# Refining a minibinder against a Micromonospora B3/B4 domain protein

Target, a B3/B4 domain-containing protein from an unclassified Micromonospora (possibly a single domain): MRFRHSPEIWSAFPELTCGVLHATGITPDADVTPRLAGCLGAARDRLAAGPEGGFPEIQAWRRAFTEWAARRPATAARPSRCCAGCSRDGNLPRLHPLVDLGNALSTRYAVPVAVLDLARIDGDLTVRPADGTESHLGLGGEREQPAPGEVIFADQDGHAHARRWCHRQSGASAVRAGTTEVLVVVEAMHDRAAPTVRRMLDDLAAALDELWRVPSRTALLTADAPEFAVPVRTC

Starting binder, 78 residues: RSLQIVELDDGSAVYVLFDGNNVTVYFRNRDGDDVQVGALARLSPDNTVDVDLAVLFFDDDDDELRLRRIRLRIRRRR

Predicted structure:
Amino acid sequence: MRFRHSPEIWSAFPELTCGVLHATGITPDADVTPRLAGCLGAARDRLAAGPEGGFPEIQAWRRAFTEWAARRPATAARPSRCCAGCSRDGNLPRLHPLVDLGNALSTRYAVPVAVLDLARIDGDLTVRPADGTESHLGLGGEREQPAPGEVIFADQDGHAHARRWCHRQSGASAVRAGTTEVLVVVEAMHDRAAPTVRRMLDDLAAALDELWRVPSRTALLTADAPEFAVPVRTC
Amino acid sequence: RSLQIVELDDGSAVYVLFDGNNVTVYFRNRDGDDVQVGALARLSPDNTVDVDLAVLFFDDDDDELRLRRIRLRIRRRR
Repeated sequence: MRFRHSPEIWSAFPELTCGVLHATGITPDADVTPRLAGCLGAARDRLAAGPEGGFPEIQAWRRAFTEWAARRPATAARPSRCCAGCSRDGNLPRLHPLVDLGNALSTRYAVPVAVLDLARIDGDLTVRPADGTESHLGLGGEREQPAPGEVIFADQDGHAHARRWCHRQSGASAVRAGTTEVLVVVEAMHDRAAPTVRRMLDDLAAALDELWRVPSRTALLTADAPEFAVPVRTC
Repeated sequence: RSLQIVELDDGSAVYVLFDGNNVTVYFRNRDGDDVQVGALARLSPDNTVDVDLAVLFFDDDDDELRLRRIRLRIRRRR
């Protein structure tokens, strides 16, 4: 499969830097606790020094989302949420060390991270504007339709694996105990995005090497090198 | 293991998983997205735990990406 952003995204946001990581051999058993502790400590220290509204990483994403929303036809009425939370009574959150690590890195660097189960994605995955025919299965099991023009992570079957760009991930490709192959996507819009994303990928690759004992492949994607190829399994 | 759920005023929740004296903490936003694990807490001798999380999430009310610190003092239920 290939992962890419469509030309419309690169044209609108030439400042986008995307980091990707591919790994196999993922298990639910790794102990990420020391790395979580480091990330949470760093995030708390930064928030103690000033509010998140002053973080360049967050400001850039807020501008990007606002600029993209202004380009779409009016979508002032928000899509009706399924009855969120009230029917999920006491279910445990998804307990997976790789997701926990991804969220911790996201918090440390103030940059969104998506962790996707590649076995649950059909064909190529493209970050693109929705055409209004796609479907999205929420983490709580709710079925939604992305609005036309909304940026989504779309597979070849028209399933949206993320909505509102990277900000609402699907339950269809959520990592679970049986997950063995993942794609990690890191997206940043700020002036120093490339060094930030490289550090995040390096931290993640080091954790996979040390705690899972698996290799990973990483790349930075830009308008000049916009695609990441994941080898097709031949066995 | 036991699970305790603390609902917040904005419809989000903190999930506290007790495994002996070890405590793992998750945040679920009001949209149902799980965003954080903190295995930094330990159960104190007085049967309480201090939760201190930092979470990056999208806030549907404001249509904004947020990084928020959440602090709670929780007493383990029987």

The target site combined nonpolar patches around Leu47, Trp61 and Leu92 with several arginines, including Arg44, Arg78 and Arg168. All structures and binding outcomes here were computed, and none was measured in an assay. Each step applied swaps to the incumbent, the best binder so far, and was judged against it.

## 1. Val37Pro and Leu65Gln

With Val37Pro and Leu65Gln, predicted binding appeared greatly diminished. The binder's loop residue Val37 had rested on target Asp100, while Leu65, in strand 6, had packed against target Trp61 and Pro112. The variant could not be placed reliably. A polar amide plausibly suited that nonpolar surface poorly, although this step could not separate the swaps. The incumbent stayed.

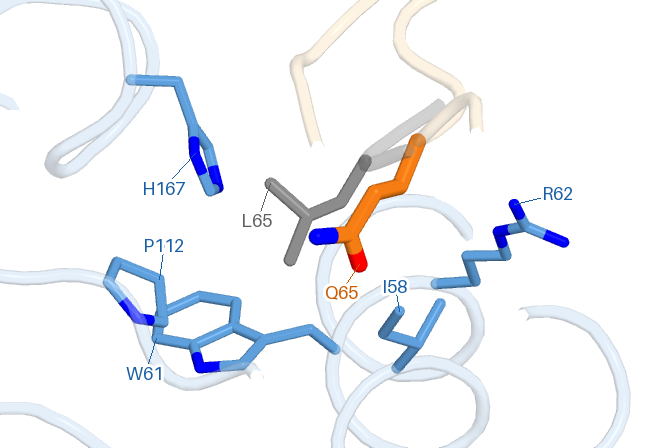
Leu65Gln, laid onto the earlier pose near target Ile58, Trp61 and Pro112, with the old side chain gray, the new one orange and target residues blue. Each close-up shows one of several predicted models, with close polar atoms joined by dashes; some don't hold up in repeat predictions, and the text doesn't count them.

## 2. Ala54Ile and Asp60Glu

Ala54Ile and Asp60Glu produced tighter predicted binding than the incumbent. In strand 5, Ala54 had offered only a backbone hydrogen bond to target Thr107. Isoleucine instead packed against target Ala43, Arg44, Leu47 and Thr107, probably filling space that a methyl group left empty. Loop residue Glu60 kept the salt bridge to target Arg78, lost that to Arg168 and leaned on Arg164. Both swaps were carried forward.

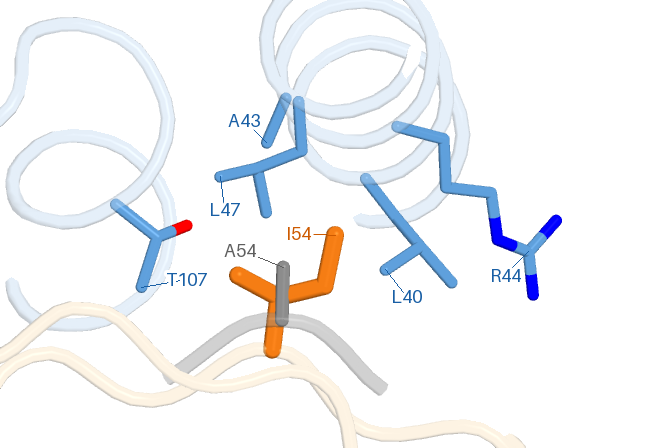
Ala54Ile beside target Leu40, Ala43, Arg44, Leu47 and Thr107.

## 3. Asp31Ser and Asp52Glu

For the Asp31Ser, Asp52Glu variant, predicted affinity held steady. Loop residue 31 exchanged backbone hydrogen bonds to target Arg81 and Arg168 for packing on Arg81. In strand 5, the longer acid kept its salt bridge to target Arg44 and also reached target Leu40. Preserving the charge apparently preserved its role. Neither swap was kept.

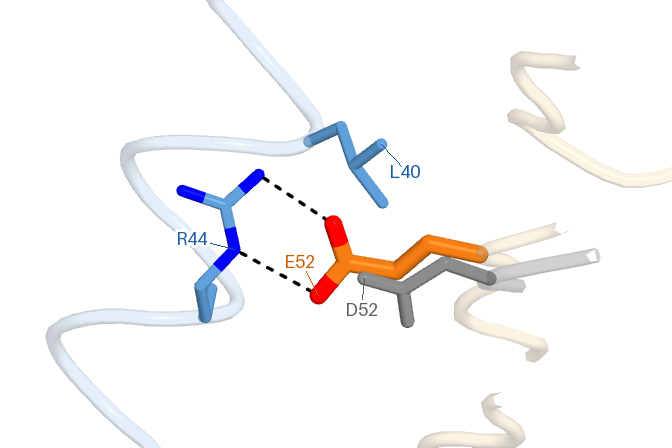
Asp52Glu beside target Leu40 and Arg44.

## 4. Gln36Met and Leu65Glu

With Gln36Met and Leu65Glu, modelled binding appeared diminished. The binder adopted a different pose. Methionine in the loop lost glutamine's hydrogen bond to the backbone of target Arg94, and Glu65 left target Ile58, Trp61 and Pro112 for Gly54 and Phe55. The cost of burying a carboxylate may have driven the move. Both swaps were discarded.

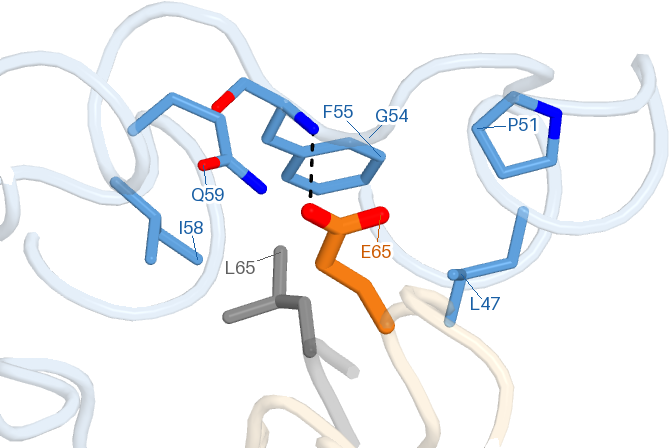
Leu65Glu near target Gly54, Phe55 and Ile58, with the old binder laid onto the new pose.

## 5. Leu56Val and Asp63Ser

Leu56Val and Asp63Ser gave far looser predicted binding than the incumbent. No dependable pose emerged. Leu56, in strand 5, had lain against target Ser106, Ala110, Val111 and Pro112, and Asp63, in strand 6, had paired with target Arg164. Lost nonpolar reach, lost charge or both could have been responsible. The incumbent stayed.

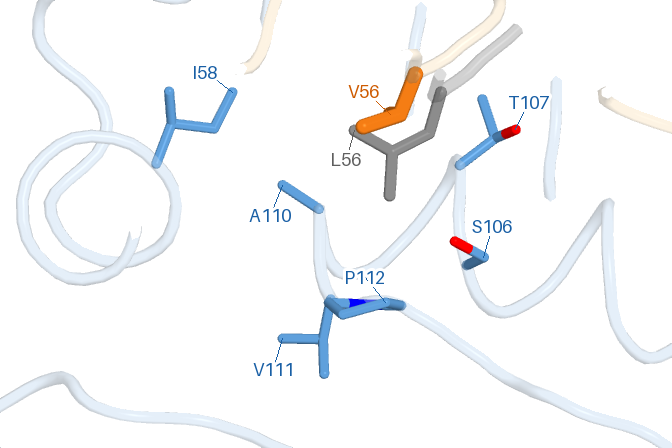
Leu56Val beside target Ser106, Ala110, Val111 and Pro112.

## 6. Asp33Glu and Gly38Ala

For the Asp33Glu, Gly38Ala variant, computed affinity improved. Glu33, in strand 4, retained the salt bridge to target Arg168, although it approached the like-charged Glu144. Loop residue Gly38 had scarcely met the target, whereas alanine packed against target Leu36, Asp100, Asn103 and Ala104. The added methyl group was the likelier contributor, though it was not tested alone. This variant became the incumbent.

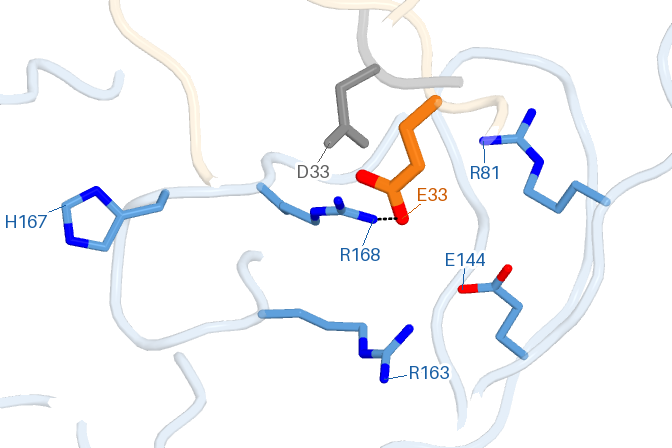
Asp33Glu near target Glu144 and Arg168.

## 7. Leu3Gln and Leu65Lys

In the presence of Leu3Gln and Leu65Lys, predicted binding appeared sharply diminished. Leu3, in strand 1, had touched target Asp89 and Leu92, and Leu65 had sat against target Ile58, Trp61 and His167. Both swaps put polar groups where leucine had packed, which may explain why the complex could not be modelled with confidence. Neither was kept.

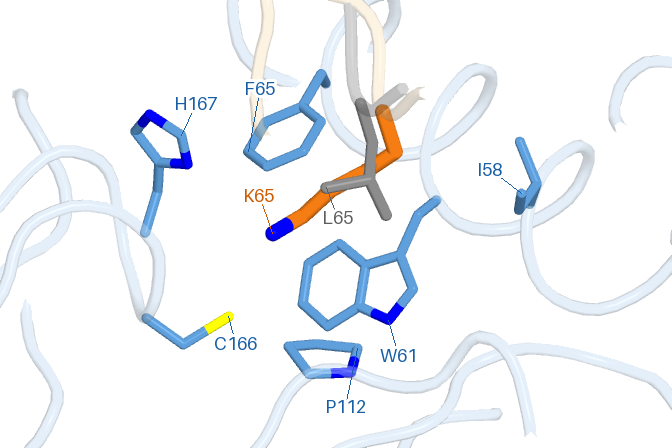
Leu65Lys near target Ile58, Trp61 and His167.

## 8. Gln36Pro and Leu65Val

Gln36Pro and Leu65Val produced predicted binding about equivalent to the incumbent's. Pro36 lost a backbone hydrogen bond to target Asn103 but still touched Leu139. Val65 packed against target Trp61, Phe65 and His167 and kept its backbone hydrogen bond to Arg62. A smaller aliphatic side chain thus seemed acceptable where polar ones had accompanied losses. The incumbent stayed.

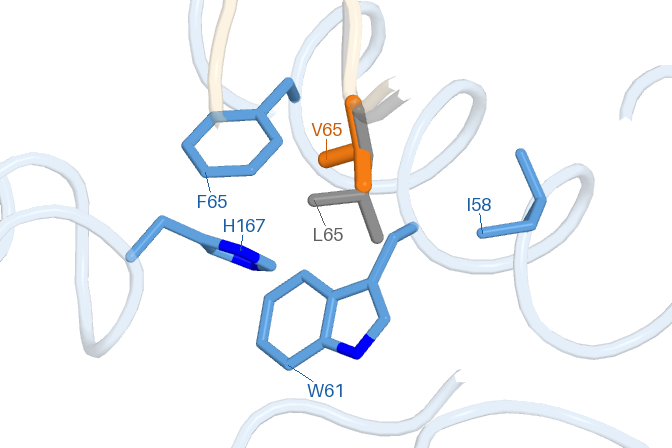
Leu65Val beside target Ile58, Trp61, Phe65 and His167.

## 9. Asp52Glu and Asp61Leu

For the Asp52Glu, Asp61Leu variant, expected affinity held steady. The binder's Glu52 again paired with target Arg44. Loop residue 61 only grazed target Arg78 as either aspartate or leucine, so its chemistry probably mattered little. Neither swap was adopted.

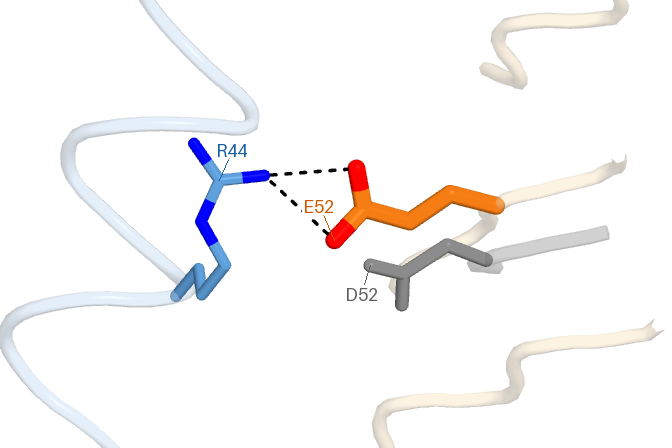
Asp52Glu beside target Arg44.

## 10. Asp52Tyr and Asp61Tyr

With Asp52Tyr and Asp61Tyr, predicted binding appeared diminished. Tyr52 packed on target Leu40 and Arg44 but could not form the salt bridge, and the binder's Glu60 also lost its pairing with target Arg78. Since Tyr61 remained peripheral, the missing charge at position 52 was the more plausible cause. Both swaps were dropped.

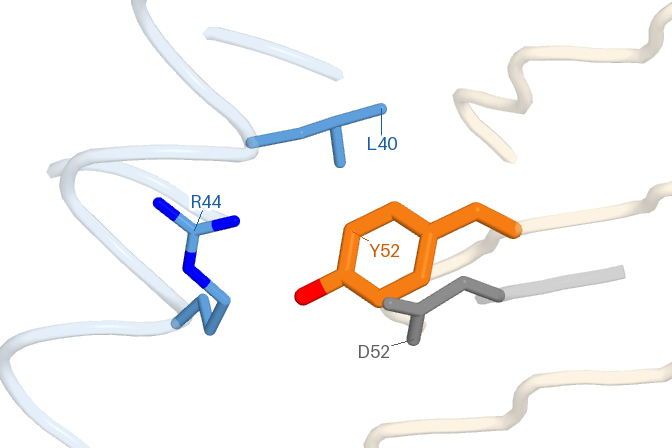
Asp52Tyr beside target Leu40 and Arg44.

## 11. Asp52Glu and Phe58Leu

Asp52Glu and Phe58Leu gave roughly the same modelled binding as the incumbent. The salt bridge to target Arg44 persisted. In strand 5, leucine met the same target residues as phenylalanine, namely Phe65, Arg164 and His167, suggesting that nonpolar bulk sufficed without an aromatic ring. The incumbent stayed.

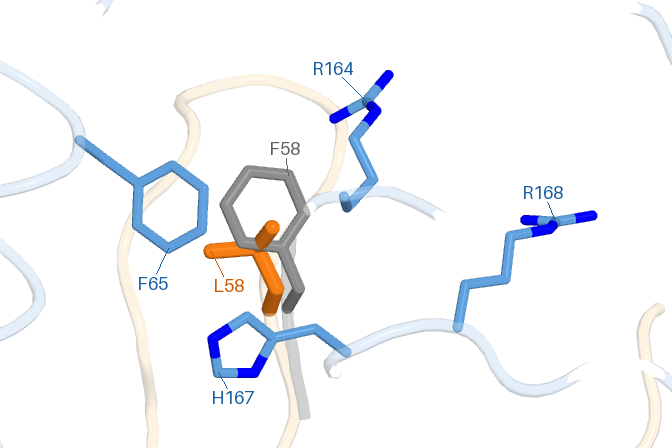
Phe58Leu beside target Phe65, Arg164 and His167.

## 12. Asn22Arg and Asp34Ile

For the Asn22Arg, Asp34Ile variant, predicted affinity improved. In strand 3, Asn22 had made no lasting contact, and arginine merely brushed target Leu95. In strand 4, Ile34 gave up a salt bridge to target Arg88 and packed on Leu92, Pro93 and Gly140. Covering this nonpolar patch was probably worth more than an exposed ion pair. Both swaps were carried forward.

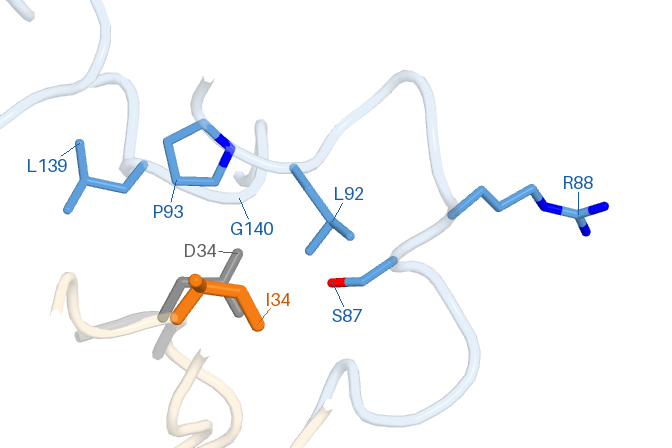
Asp34Ile near target Arg88, Leu92, Pro93 and Gly140.

## 13. Tyr26Val and Leu65Tyr

With Tyr26Val and Leu65Tyr, computed binding appeared greatly diminished. Tyr26, in strand 3, had packed on target Leu92 and Pro93 and hydrogen-bonded to the Pro93 backbone. Valine made no stable contact. Tyr65 touched more of the surface around target Trp61 but lost the backbone hydrogen bond to Arg62, perhaps because its ring displaced the strand. Either swap could have been costly, and neither was kept.

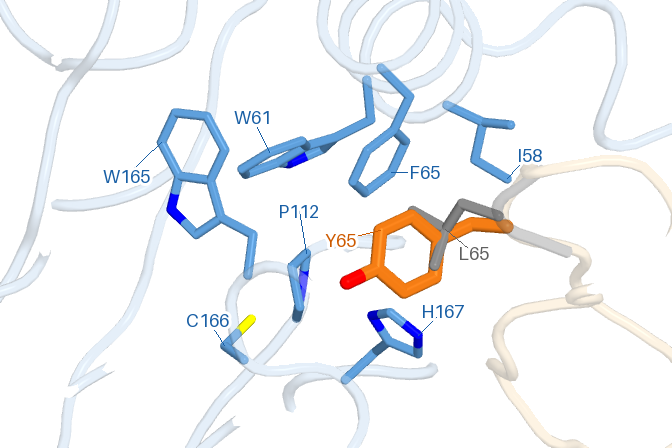
Leu65Tyr among target Ile58, Trp61, Phe65, Pro112 and His167.

## 14. Asp52Glu and Arg69Val

Asp52Glu and Arg69Val produced looser predicted binding than the incumbent. The binder's Glu52 kept its salt bridge and had been tolerated before, so suspicion fell on Val69 in strand 6. Arg69 had packed against target Arg44 despite their like charges. Valine only skimmed target Leu47, and the binder's Ile54 lost its packing there. The lost packing apparently outweighed any relief of repulsion. The incumbent stayed.

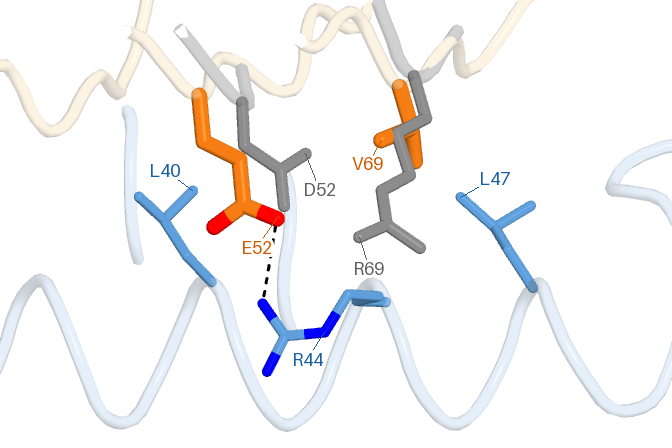
Asp52Glu and Arg69Val near target Leu40, Arg44 and Leu47.

## 15. Val37Pro and Asp63Glu

For the Val37Pro, Asp63Glu variant, modelled affinity improved. Asp63 had by now made only glancing contact, whereas the longer glutamate formed a salt bridge with target Arg78. Pro37 hardly touched the target, but neighboring Ala38 shifted from target Asp100 and Asn103 toward Leu40 and Thr107. Either change could have helped, and proline's acceptance here pointed to Leu65Gln as the likelier liability in step 1. Both swaps were carried forward.

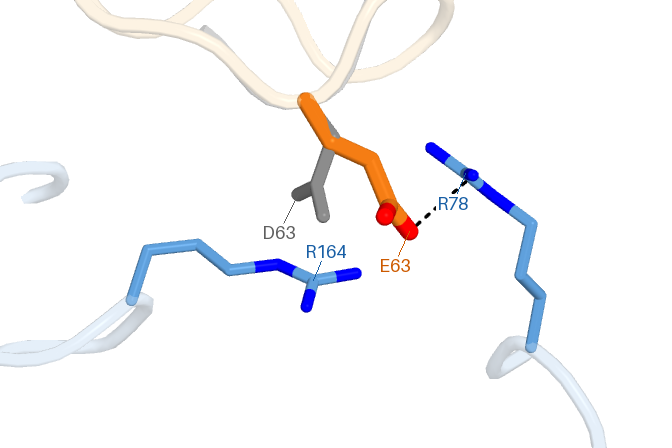
Asp63Glu near target Arg78 and Arg164.

## 16. Asp31Ser and Arg69His

With Asp31Ser and Arg69His, predicted binding appeared unaffected. Ser31 gave up a salt bridge to target Arg81, again suggesting that this loop did not depend on an acid. His69, unlike valine, still packed on target Arg44, and it avoided the like-charge pairing. The incumbent stayed.

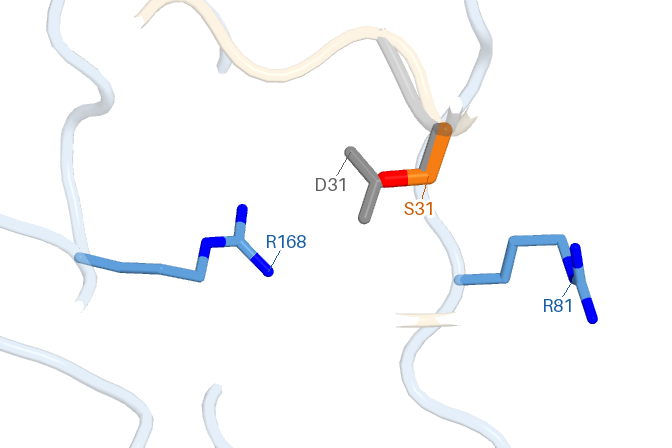
Asp31Ser near target Arg81 and Arg168.

## The resulting design

The best design came from step 15. It carried Asn22Arg, Asp33Glu, Asp34Ile, Val37Pro, Gly38Ala, Ala54Ile, Asp60Glu and Asp63Glu, and was predicted to bind far better than the starting binder, with a confidently modelled interface.

Final sequence: RSLQIVELDDGSAVYVLFDGNRVTVYFRNRDGEIVQPAALARLSPDNTVDVDLIVLFFDEDDEELRLRRIRLRIRRRR

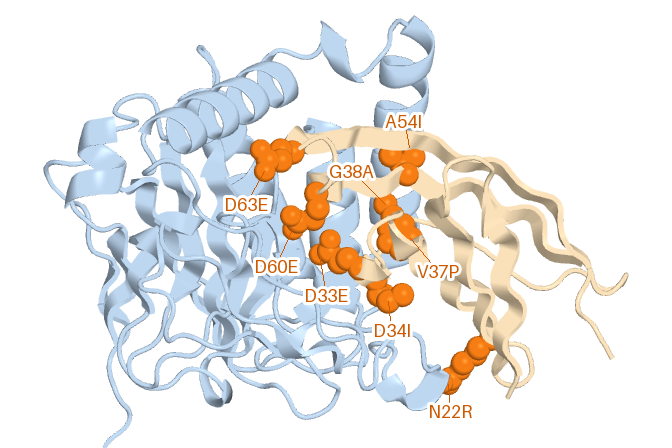
The final complex, with the target pale blue, the binder pale orange and side chains that differ from the start as orange spheres.

## What the predictions favored

Because swaps came in pairs, preferences at single positions remained inferences. The predictions favored nonpolar packing by the binder's strands: isoleucine at 54 against target Leu47, leucine at 56 against Val111 and Pro112, phenylalanine or leucine at 58 against Phe65, and leucine or valine at 65 against Trp61. The binder's Leu3, Tyr26 and Ile34 covered the patch at target Leu92, and alanine at 38 filled a small gap near target Ala104.

Around this packing, they favored acids facing the target's arginines: aspartate or glutamate at binder position 52 for Arg44, and glutamates at 33, 60 and 63 for Arg168, Arg164 and Arg78. Position 69 seemed to need a side chain able to lie against target Arg44, while 31 and 61 were permissive.

The changes to avoid were those that accompanied predicted losses: polar, charged or bulky aromatic residues at 65, valine at 26, 56 or 69, glutamine at 3, and removal of the acid at 52 or 63.